Researcher: The target is a HicB family antitoxin from Chromatium okenii, or possibly one domain of it: MNTMIYRGYTAHVEYDERDQILFGRVLGIKAIIGFHGETVAELRQDFENAIDFMIEDCHKNGKNPEQPVDGKIMLDVPPEVHGAVLVAVQTAGTSLNQWAAKEPLIYLMFSTLPF

The starting design is a 79-residue minibinder: SIEVFIEGQKVFELPLPEGEAGERGQKLALREFILRLIPRVSPEDAEEARAELARLVADPDVSVDDLTRLAIRVMRRVR

Computed backbone of the complex, before any changes:
């Protein structure tokens, strides 16, 4: 699999034979970020512009940019909770920080923890 | 919601329950976006896009990449 990386985001890249262009899509996030170009330089520029725009759009709308799944998590939780959280993170395919912050289902799991 | 960004712009957003979005949600958002582009291309390109979209939607193994490529192809042909 061919990839590009920018500001912590990884994208899959490939050649599109039908249109004879290079194509890419960002991995590991729910948003769809697609980009393309006729050369590697154009493809990378479109990729970097797309990431910069998404981050700026999030900031303008008072949102945190979605973080890709990359897996480093530091929590101080009881052992029985730690195992359940890890299983939920693996099932959701996202980082624990992003998992903990984003979904009502995730919130419900945290809201049931003992004080 | 599922947001779609192509060519450095937010080109579409499909409302879904509070950020609940798997691959199925991504595929639905791309399908709806492509359908909205189709009236904006030539009749020949529209017919081709409808045929390919129908084939992709009918394929249970369709990928998000397949639909993203079709979306980009149709966008490049918008008048």
């Amino acid at each position: 699999m061919n990839t590009m990386i920018y500001r912590g985001y990884t994208a899959h890249v490939e050649y599109d034979e039908r249109d004879q262009i290079l194509f890419g899509r960002v991995l590991g996030i729910k948003a769809i970020i697609g980009f393309h170009g006729e050369t590697v330089a154009e493809l990378r520029q479109d990729f970097e512009n797309a990431i910069d725009f998404m981050i700026e759009d999030c900031h303008k709308n008072g949102k945190n940019p979605e973080q890709p799944v990359d897996g480093k998590i530091m929590l101080d939780v009881p052992p029985e909770v730690h195992g359940a959280v890890l299983v939920a993170v693996q099932t959701a395919g996202t980082s624990l920080n992003q998992w903990a912050a984003k979904e009502p289902l995730i919130y419900l799991m945290f809201s049931t923890l003992p004080f | 919601s599922i947001e779609v960004f192509i060519e450095g712009q937010k080109v579409f957003e499909l409302p879904l329950p509070e950020g609940e979005a798997g691959e199925r949600g991504q595929k639905l958002a791309l399908r709806e976006f492509i359908l909205r582009l189709i009236p904006r291309v030539s009749p020949e390109d529209a017919e081709e896009a409808r045929a390919e979209l129908a084939r992709l939607v009918a394929d249970p193994d369709v990928s998000v990449d397949d639909l993203t490529r079709l979306a980009i192809r149709v966008m490049r042909r918008v008048r």

How does it sit?

Modeller: Every structure and every effect on binding here comes from computation, not experiment. The binder's first strand pairs with a target strand, making backbone hydrogen bonds to Ile32 and Gly34. Binder Phe5 rests against target Ala31, Ile33, Phe53 and Met54, while binder Ile2, Val4, Gln26 and Leu30 gather around target Ile32. The binder's third helix lies across target Phe23 and forms salt bridges with target Glu14, Asp19 and Arg25.

Researcher: Could G8A, Q9V and E20K together boost affinity for the target?

Modeller: No, predicted binding falls sharply, and the binder adopts a different pose. Its Gly8 and Gln9 originally graze target Phe53. In the mutant, Ala8 has no lasting contact and Val9 brushes target Pro104 and Ile106 instead. Binder position 20 makes no steady contact either way. Which change causes the shift is unclear.

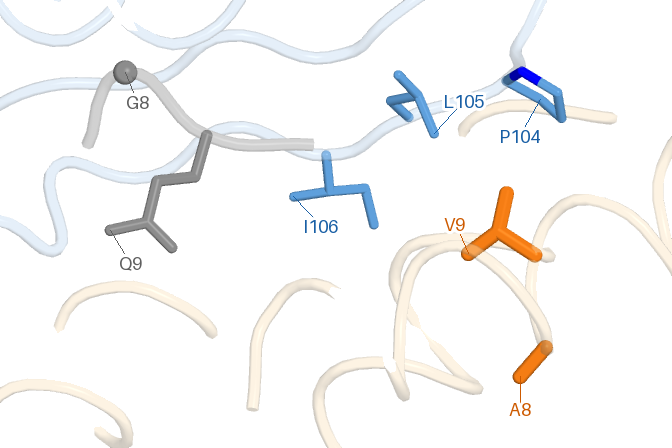
G8A and Q9V near target Pro104, Leu105 and Ile106, with the old binder laid onto the new pose; old side chains are gray, new ones orange and target residues blue. These views use one predicted model apiece and draw its polar contacts as dashes; the text follows the consensus of the predictions, so the two can differ.

Researcher: V4I, F5Y and T68V: good idea or bad idea for binding?

Modeller: Good idea: predicted affinity rises, making this the best design so far. Binder Tyr5 keeps the strand pairing and most of the phenylalanine's packing, and its hydroxyl allows a hydrogen bond to target Asp57. Binder Ile4 still meets target Ile32, while Val68 keeps target Arg25 but loses Phe23. Tyrosine plausibly suits a greasy patch with an acidic rim, though the three changes share the credit.

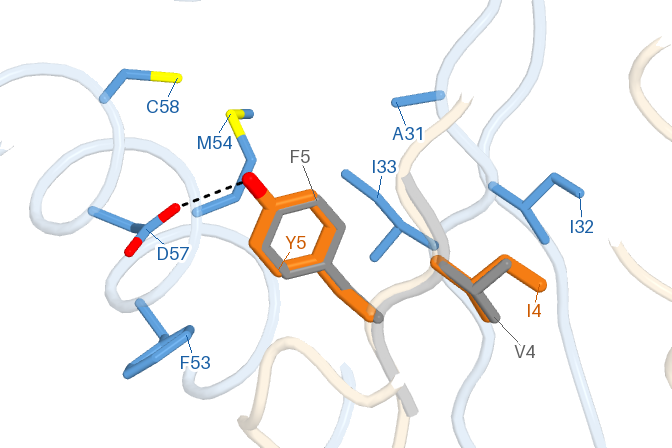
F5Y and V4I with target residues including Ile32, Ile33, Phe53, Met54 and Asp57.

Researcher: I'm tempted to drop the mutant with E7M, Q26N and E48W. Would that mean missing a better binder?

Modeller: No, drop it; modelled binding declines steeply. Binder Met7 touches target His36 but loses the glutamate's hydrogen bond to it. The shorter Asn26 no longer bonds to the target backbone at Ile29 and Lys30, and Trp48 gives up a salt bridge with target Arg18. Any of these polar losses could contribute.

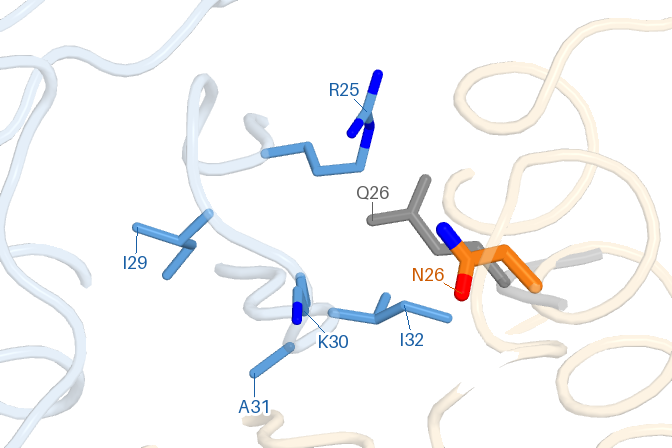
Q26N beside target Arg25, Ile29, Lys30, Ala31 and Ile32.

Researcher: Assume E7G is introduced. Is binding predicted to drop?

Modeller: No, it's predicted to rise, and E7G joins the best design so far. This loop residue of the binder trades its hydrogen bond with target His36 for a backbone one with target Gly34. Glycine's flexibility probably lets the strand pairing run further, something the methionine here does not achieve.

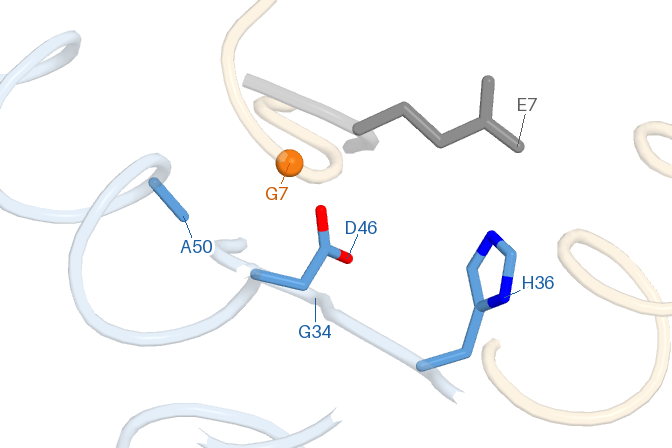
E7G with target Gly34, His36, Asp46 and Ala50.

Researcher: Could I4W, A21Y and V68K strengthen binding?

Modeller: No, the prediction is far worse, and no reliable pose emerges. Beforehand, binder Ile4, Ala21 and Val68 lie against target Ile32, Lys30 and Arg25, respectively. All three replacements are larger, and the lysine would bring positive charge near an arginine. Crowding or repulsion is plausible, but there are no trustworthy new contacts to check.

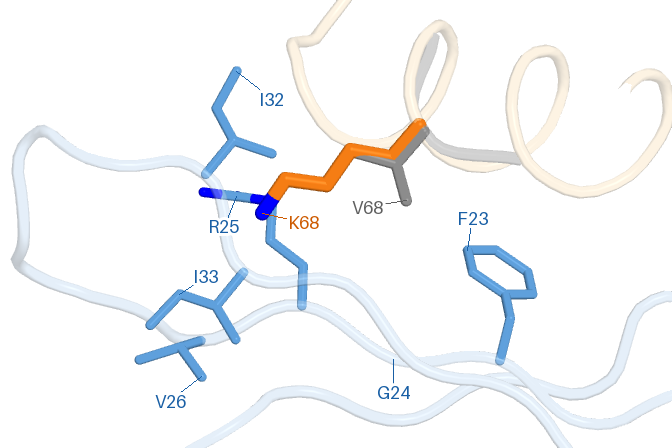
V68K laid onto the earlier design's pose, near target residues including Phe23, Arg25 and Ile32.

Researcher: Is R69Y a good or bad idea?

Modeller: Bad idea; computed binding drops. Arg69, in the binder's third helix, forms a salt bridge with target Glu14 and lies against Asp16 and Phe23. Tyrosine keeps that packing, adds target Ile21, and hydrogen-bonds to target Asp16 and Asp19, but the salt bridge goes. This acidic patch seems to value positive charge above the extra contacts.

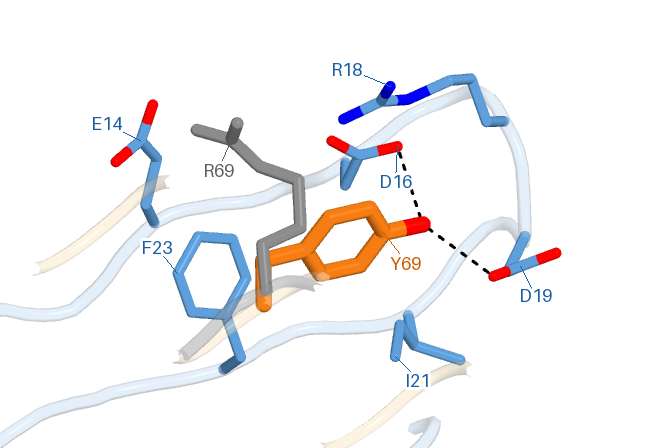
R69Y among target Glu14, Asp16, Arg18, Asp19, Ile21 and Phe23.

Researcher: Would leaving out G19E mean missing a better binder?

Modeller: No, it's expected to bind about the same. Position 19 is in a binder loop, and neither glycine nor glutamate holds a contact with the target, so the added charge has no evident partner. Gly19 stays.

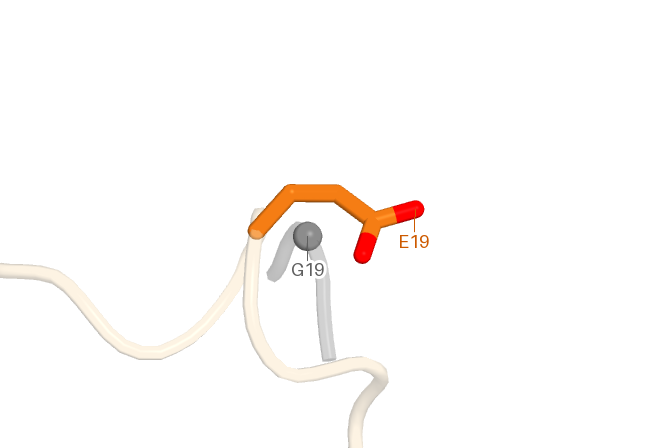
G19E, with no target residue close enough to be drawn.

Researcher: Assume L30F, R76K and R77K go in together. Is binding predicted to drop?

Modeller: Yes, a large drop is predicted. Binder Phe30 meets target Ile32 as leucine does. But binder Arg76 lies against target Ile21 and His36 and pairs with Glu38, whereas Lys76 only skims Ile21. Binder Lys77 loses the salt bridge to target Asp19. Since the charges are unchanged, arginine's reach and broad guanidinium group may be what matters, although a cost from L30F cannot be excluded.

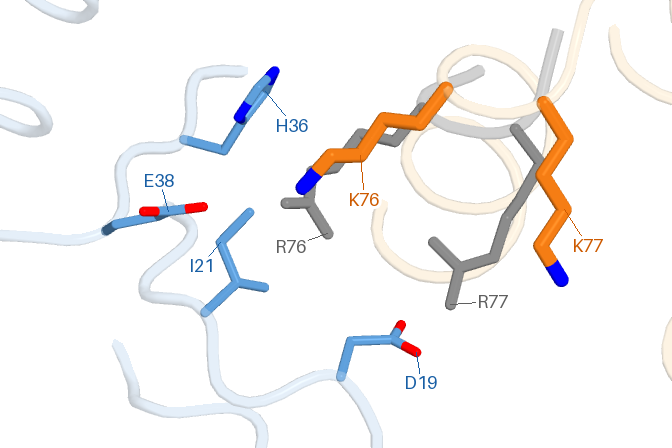
R76K and R77K with target Asp19, Ile21, His36 and Glu38.

Researcher: Could Q26R, E48Q and D65S raise affinity?

Modeller: No, binding likely stays level, so none is kept. Binder Arg26 still touches target Ile32, but loses the glutamine's backbone bonds and sits near the like-charged target Arg25. Binder Gln48 and Ser65 give up salt bridges to target Arg18 and Arg25, respectively. Removing binder Asp65 also relieves an unfavorable approach to target Glu14, but the contacts don't fully explain why so many losses cost so little.

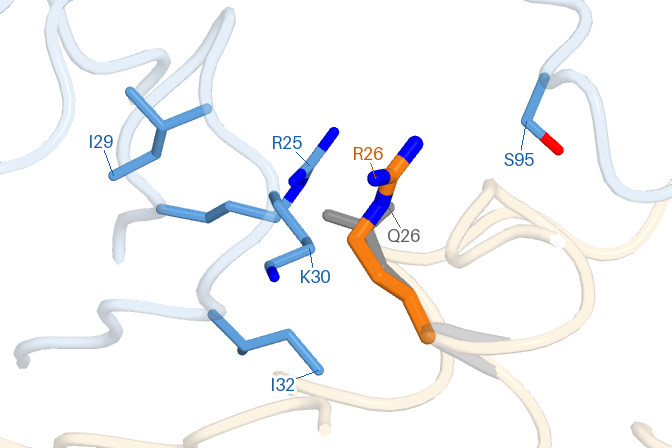
Q26R near target residues including Arg25, Ile29, Lys30 and Ile32, with the old binder laid onto the new pose.

Researcher: Q26A, R73Q and R77H: good or bad for binding?

Modeller: Bad; predicted binding weakens. Binder Ala26 cannot make the glutamine's bonds to the target backbone. Binder Gln73 still touches target Asp19 but lacks the arginine's salt bridges to Asp16 and Asp19, and His77 loses its hold on Asp19 altogether. That fits a need for positive charge along this helix, though the effects are not separated.

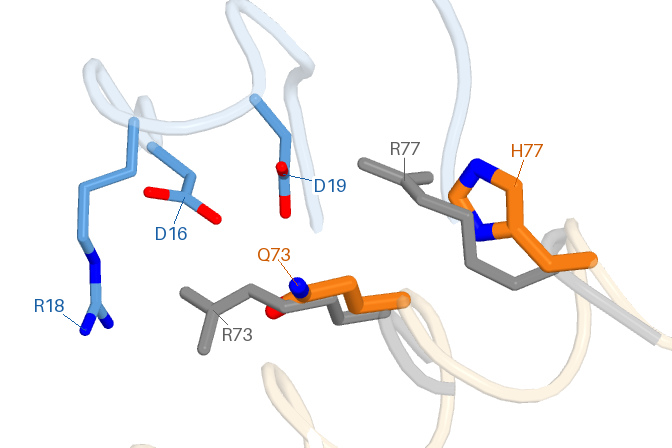
R73Q and R77H facing target Asp16, Arg18 and Asp19.

Researcher: If I drop Q9R from the panel, do I miss a better binder?

Modeller: No, modelled binding is about the same. Gln9, on the binder's second strand, only grazes target Phe53, and arginine does likewise without finding an acidic partner. Gln9 stays.

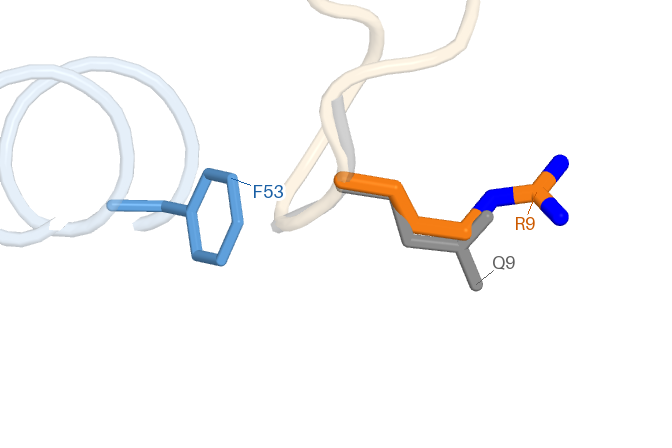
Q9R beside target Phe53.

Researcher: Suppose E48W is introduced alone. Is binding predicted to drop?

Modeller: No, it's predicted to stay level, and the change is not kept. Glu48, in the binder's second helix, packs and pairs with target Arg18, while tryptophan finds no steady contact. Nearby, binder Arg69 switches partner from target Glu14 to Asp16. The bridge to Arg18 appears dispensable, which also suggests that E48W alone does not account for the steep decline seen alongside E7M and Q26N.

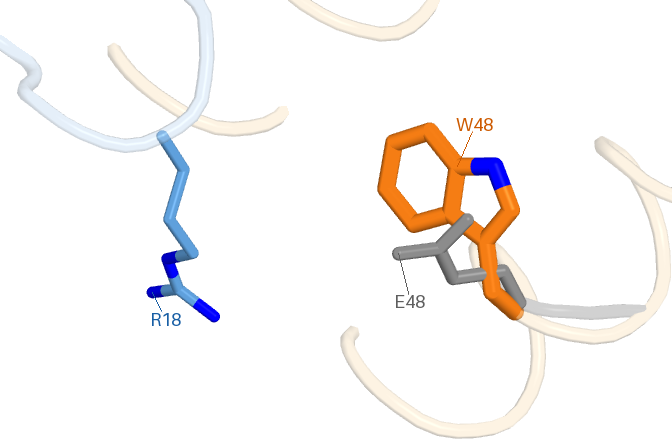
E48W near target Arg18.

Researcher: Could E3P, G8A and A21Q boost affinity?

Modeller: Yes, they likely do, and this becomes the best design so far. Binder Pro3 keeps the backbone bond to target Ile32 and settles against Ala31. Losing the glutamate costs a salt bridge with target Lys63 but removes a like charge near target Asp57, which now pairs with binder Lys10. Binder Ala8 packs against target Asn49 and Phe53, which glycine only skims, and Gln21 keeps the contact with target Lys30. No single change can be credited, but Ala8 evidently can be accommodated, despite its presence in the earlier mutant that shifts pose.

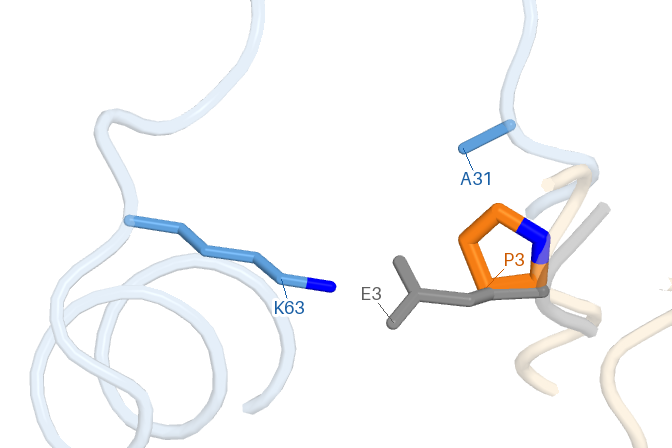
E3P with target Ala31 and Lys63.

Researcher: Q9W: good idea or bad idea?

Modeller: Bad idea; predicted affinity drops. Like glutamine, the tryptophan makes only glancing contact with target Phe53. Meanwhile binder Ile6, Ala8 and Arg76 lose their packing against target Gly34, Asn49 and His36, respectively. Since the long, flexible arginine is tolerated here, the broad, rigid ring may be unsettling the neighboring loop.

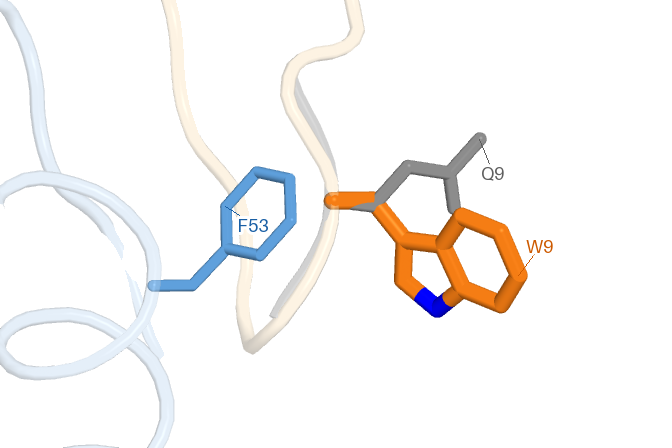
Q9W beside target Phe53.

Researcher: I'm tempted to skip I4T. Would I be missing a better binder?

Modeller: No, skip it; computed binding declines sharply. Both side chains touch target Ile32 from the binder's first strand, so the contacts alone don't explain the size of the loss. Threonine is smaller and puts a hydroxyl against a hydrophobic partner. Valine and isoleucine both support this pose, and the mutant containing tryptophan has no reliable one, suggesting a preference for a medium-sized, nonpolar side chain.

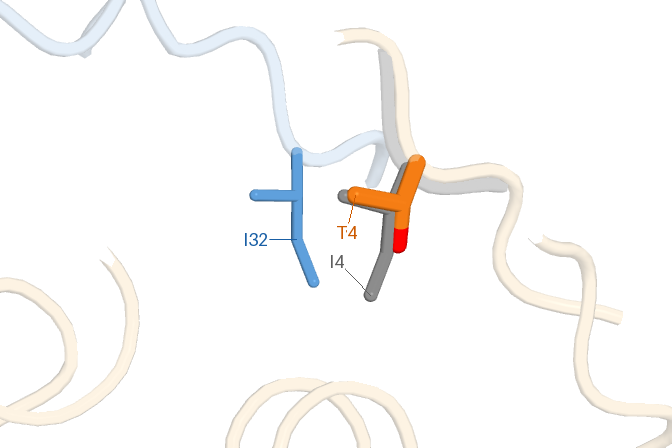
I4T against target Ile32.

Researcher: Assume Q26A is introduced by itself. Is binding predicted to drop?

Modeller: Yes, it's predicted to drop. Alanine, in the binder's first helix, still touches target Ile32 but loses the hydrogen bonds to the backbone of target Ile29 and Lys30. Binder Gln21 also slips off Lys30. Those bonds probably help, yet the mutant containing Arg26 holds level without them. A long side chain may therefore matter too, which would fit the declines with alanine and asparagine.

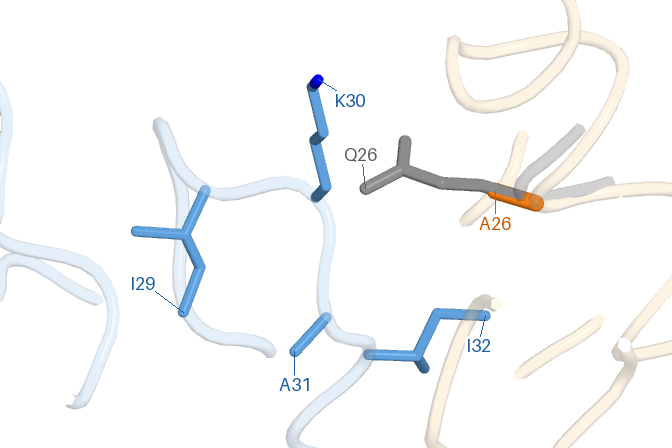
Q26A with target Ile29, Lys30, Ala31 and Ile32.

Researcher: Which design is best overall?

Modeller: The one carrying E3P, V4I, F5Y, E7G, G8A, A21Q and T68V. Its interface is confidently modelled, and it is predicted to bind far better than the starting design.

Its sequence is: SIPIYIGAQKVFELPLPEGEQGERGQKLALREFILRLIPRVSPEDAEEARAELARLVADPDVSVDDLVRLAIRVMRRVR

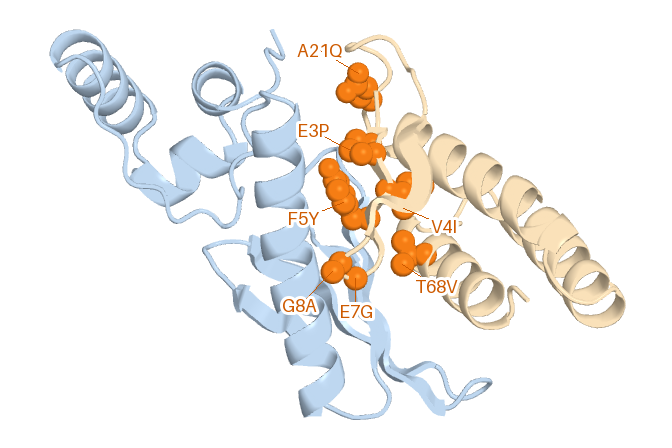
The whole final complex, with the target pale blue, the binder pale orange and side chains that differ from the start as orange spheres.

Researcher: What does this target want from a binder?

Modeller: The predictions favor a strand paired with target Ile32 and Gly34, extended by glycine at binder position 7. Around target Ile32, they favor a nonpolar residue such as isoleucine at binder position 4 and glutamine at 26. Binder Tyr5 suits the patch of target Ile33, Phe53, Met54 and Asp57, with binder Pro3 and Ala8 packing on either side, though these three are supported only in combination with other changes.

Along the binder's third helix, the predictions favor arginines at 69, 73, 76 and 77, facing target Glu14, Asp16, Asp19 and His36, with the most direct evidence for Arg69. Binder Val68 and Ile72 cover target Arg25 and Phe23. Binder positions 19 and 48 look more forgiving. Avoid threonine at binder position 4, tryptophan at 9, a short side chain at 26, and replacing those arginines, even with lysine at 76 and 77.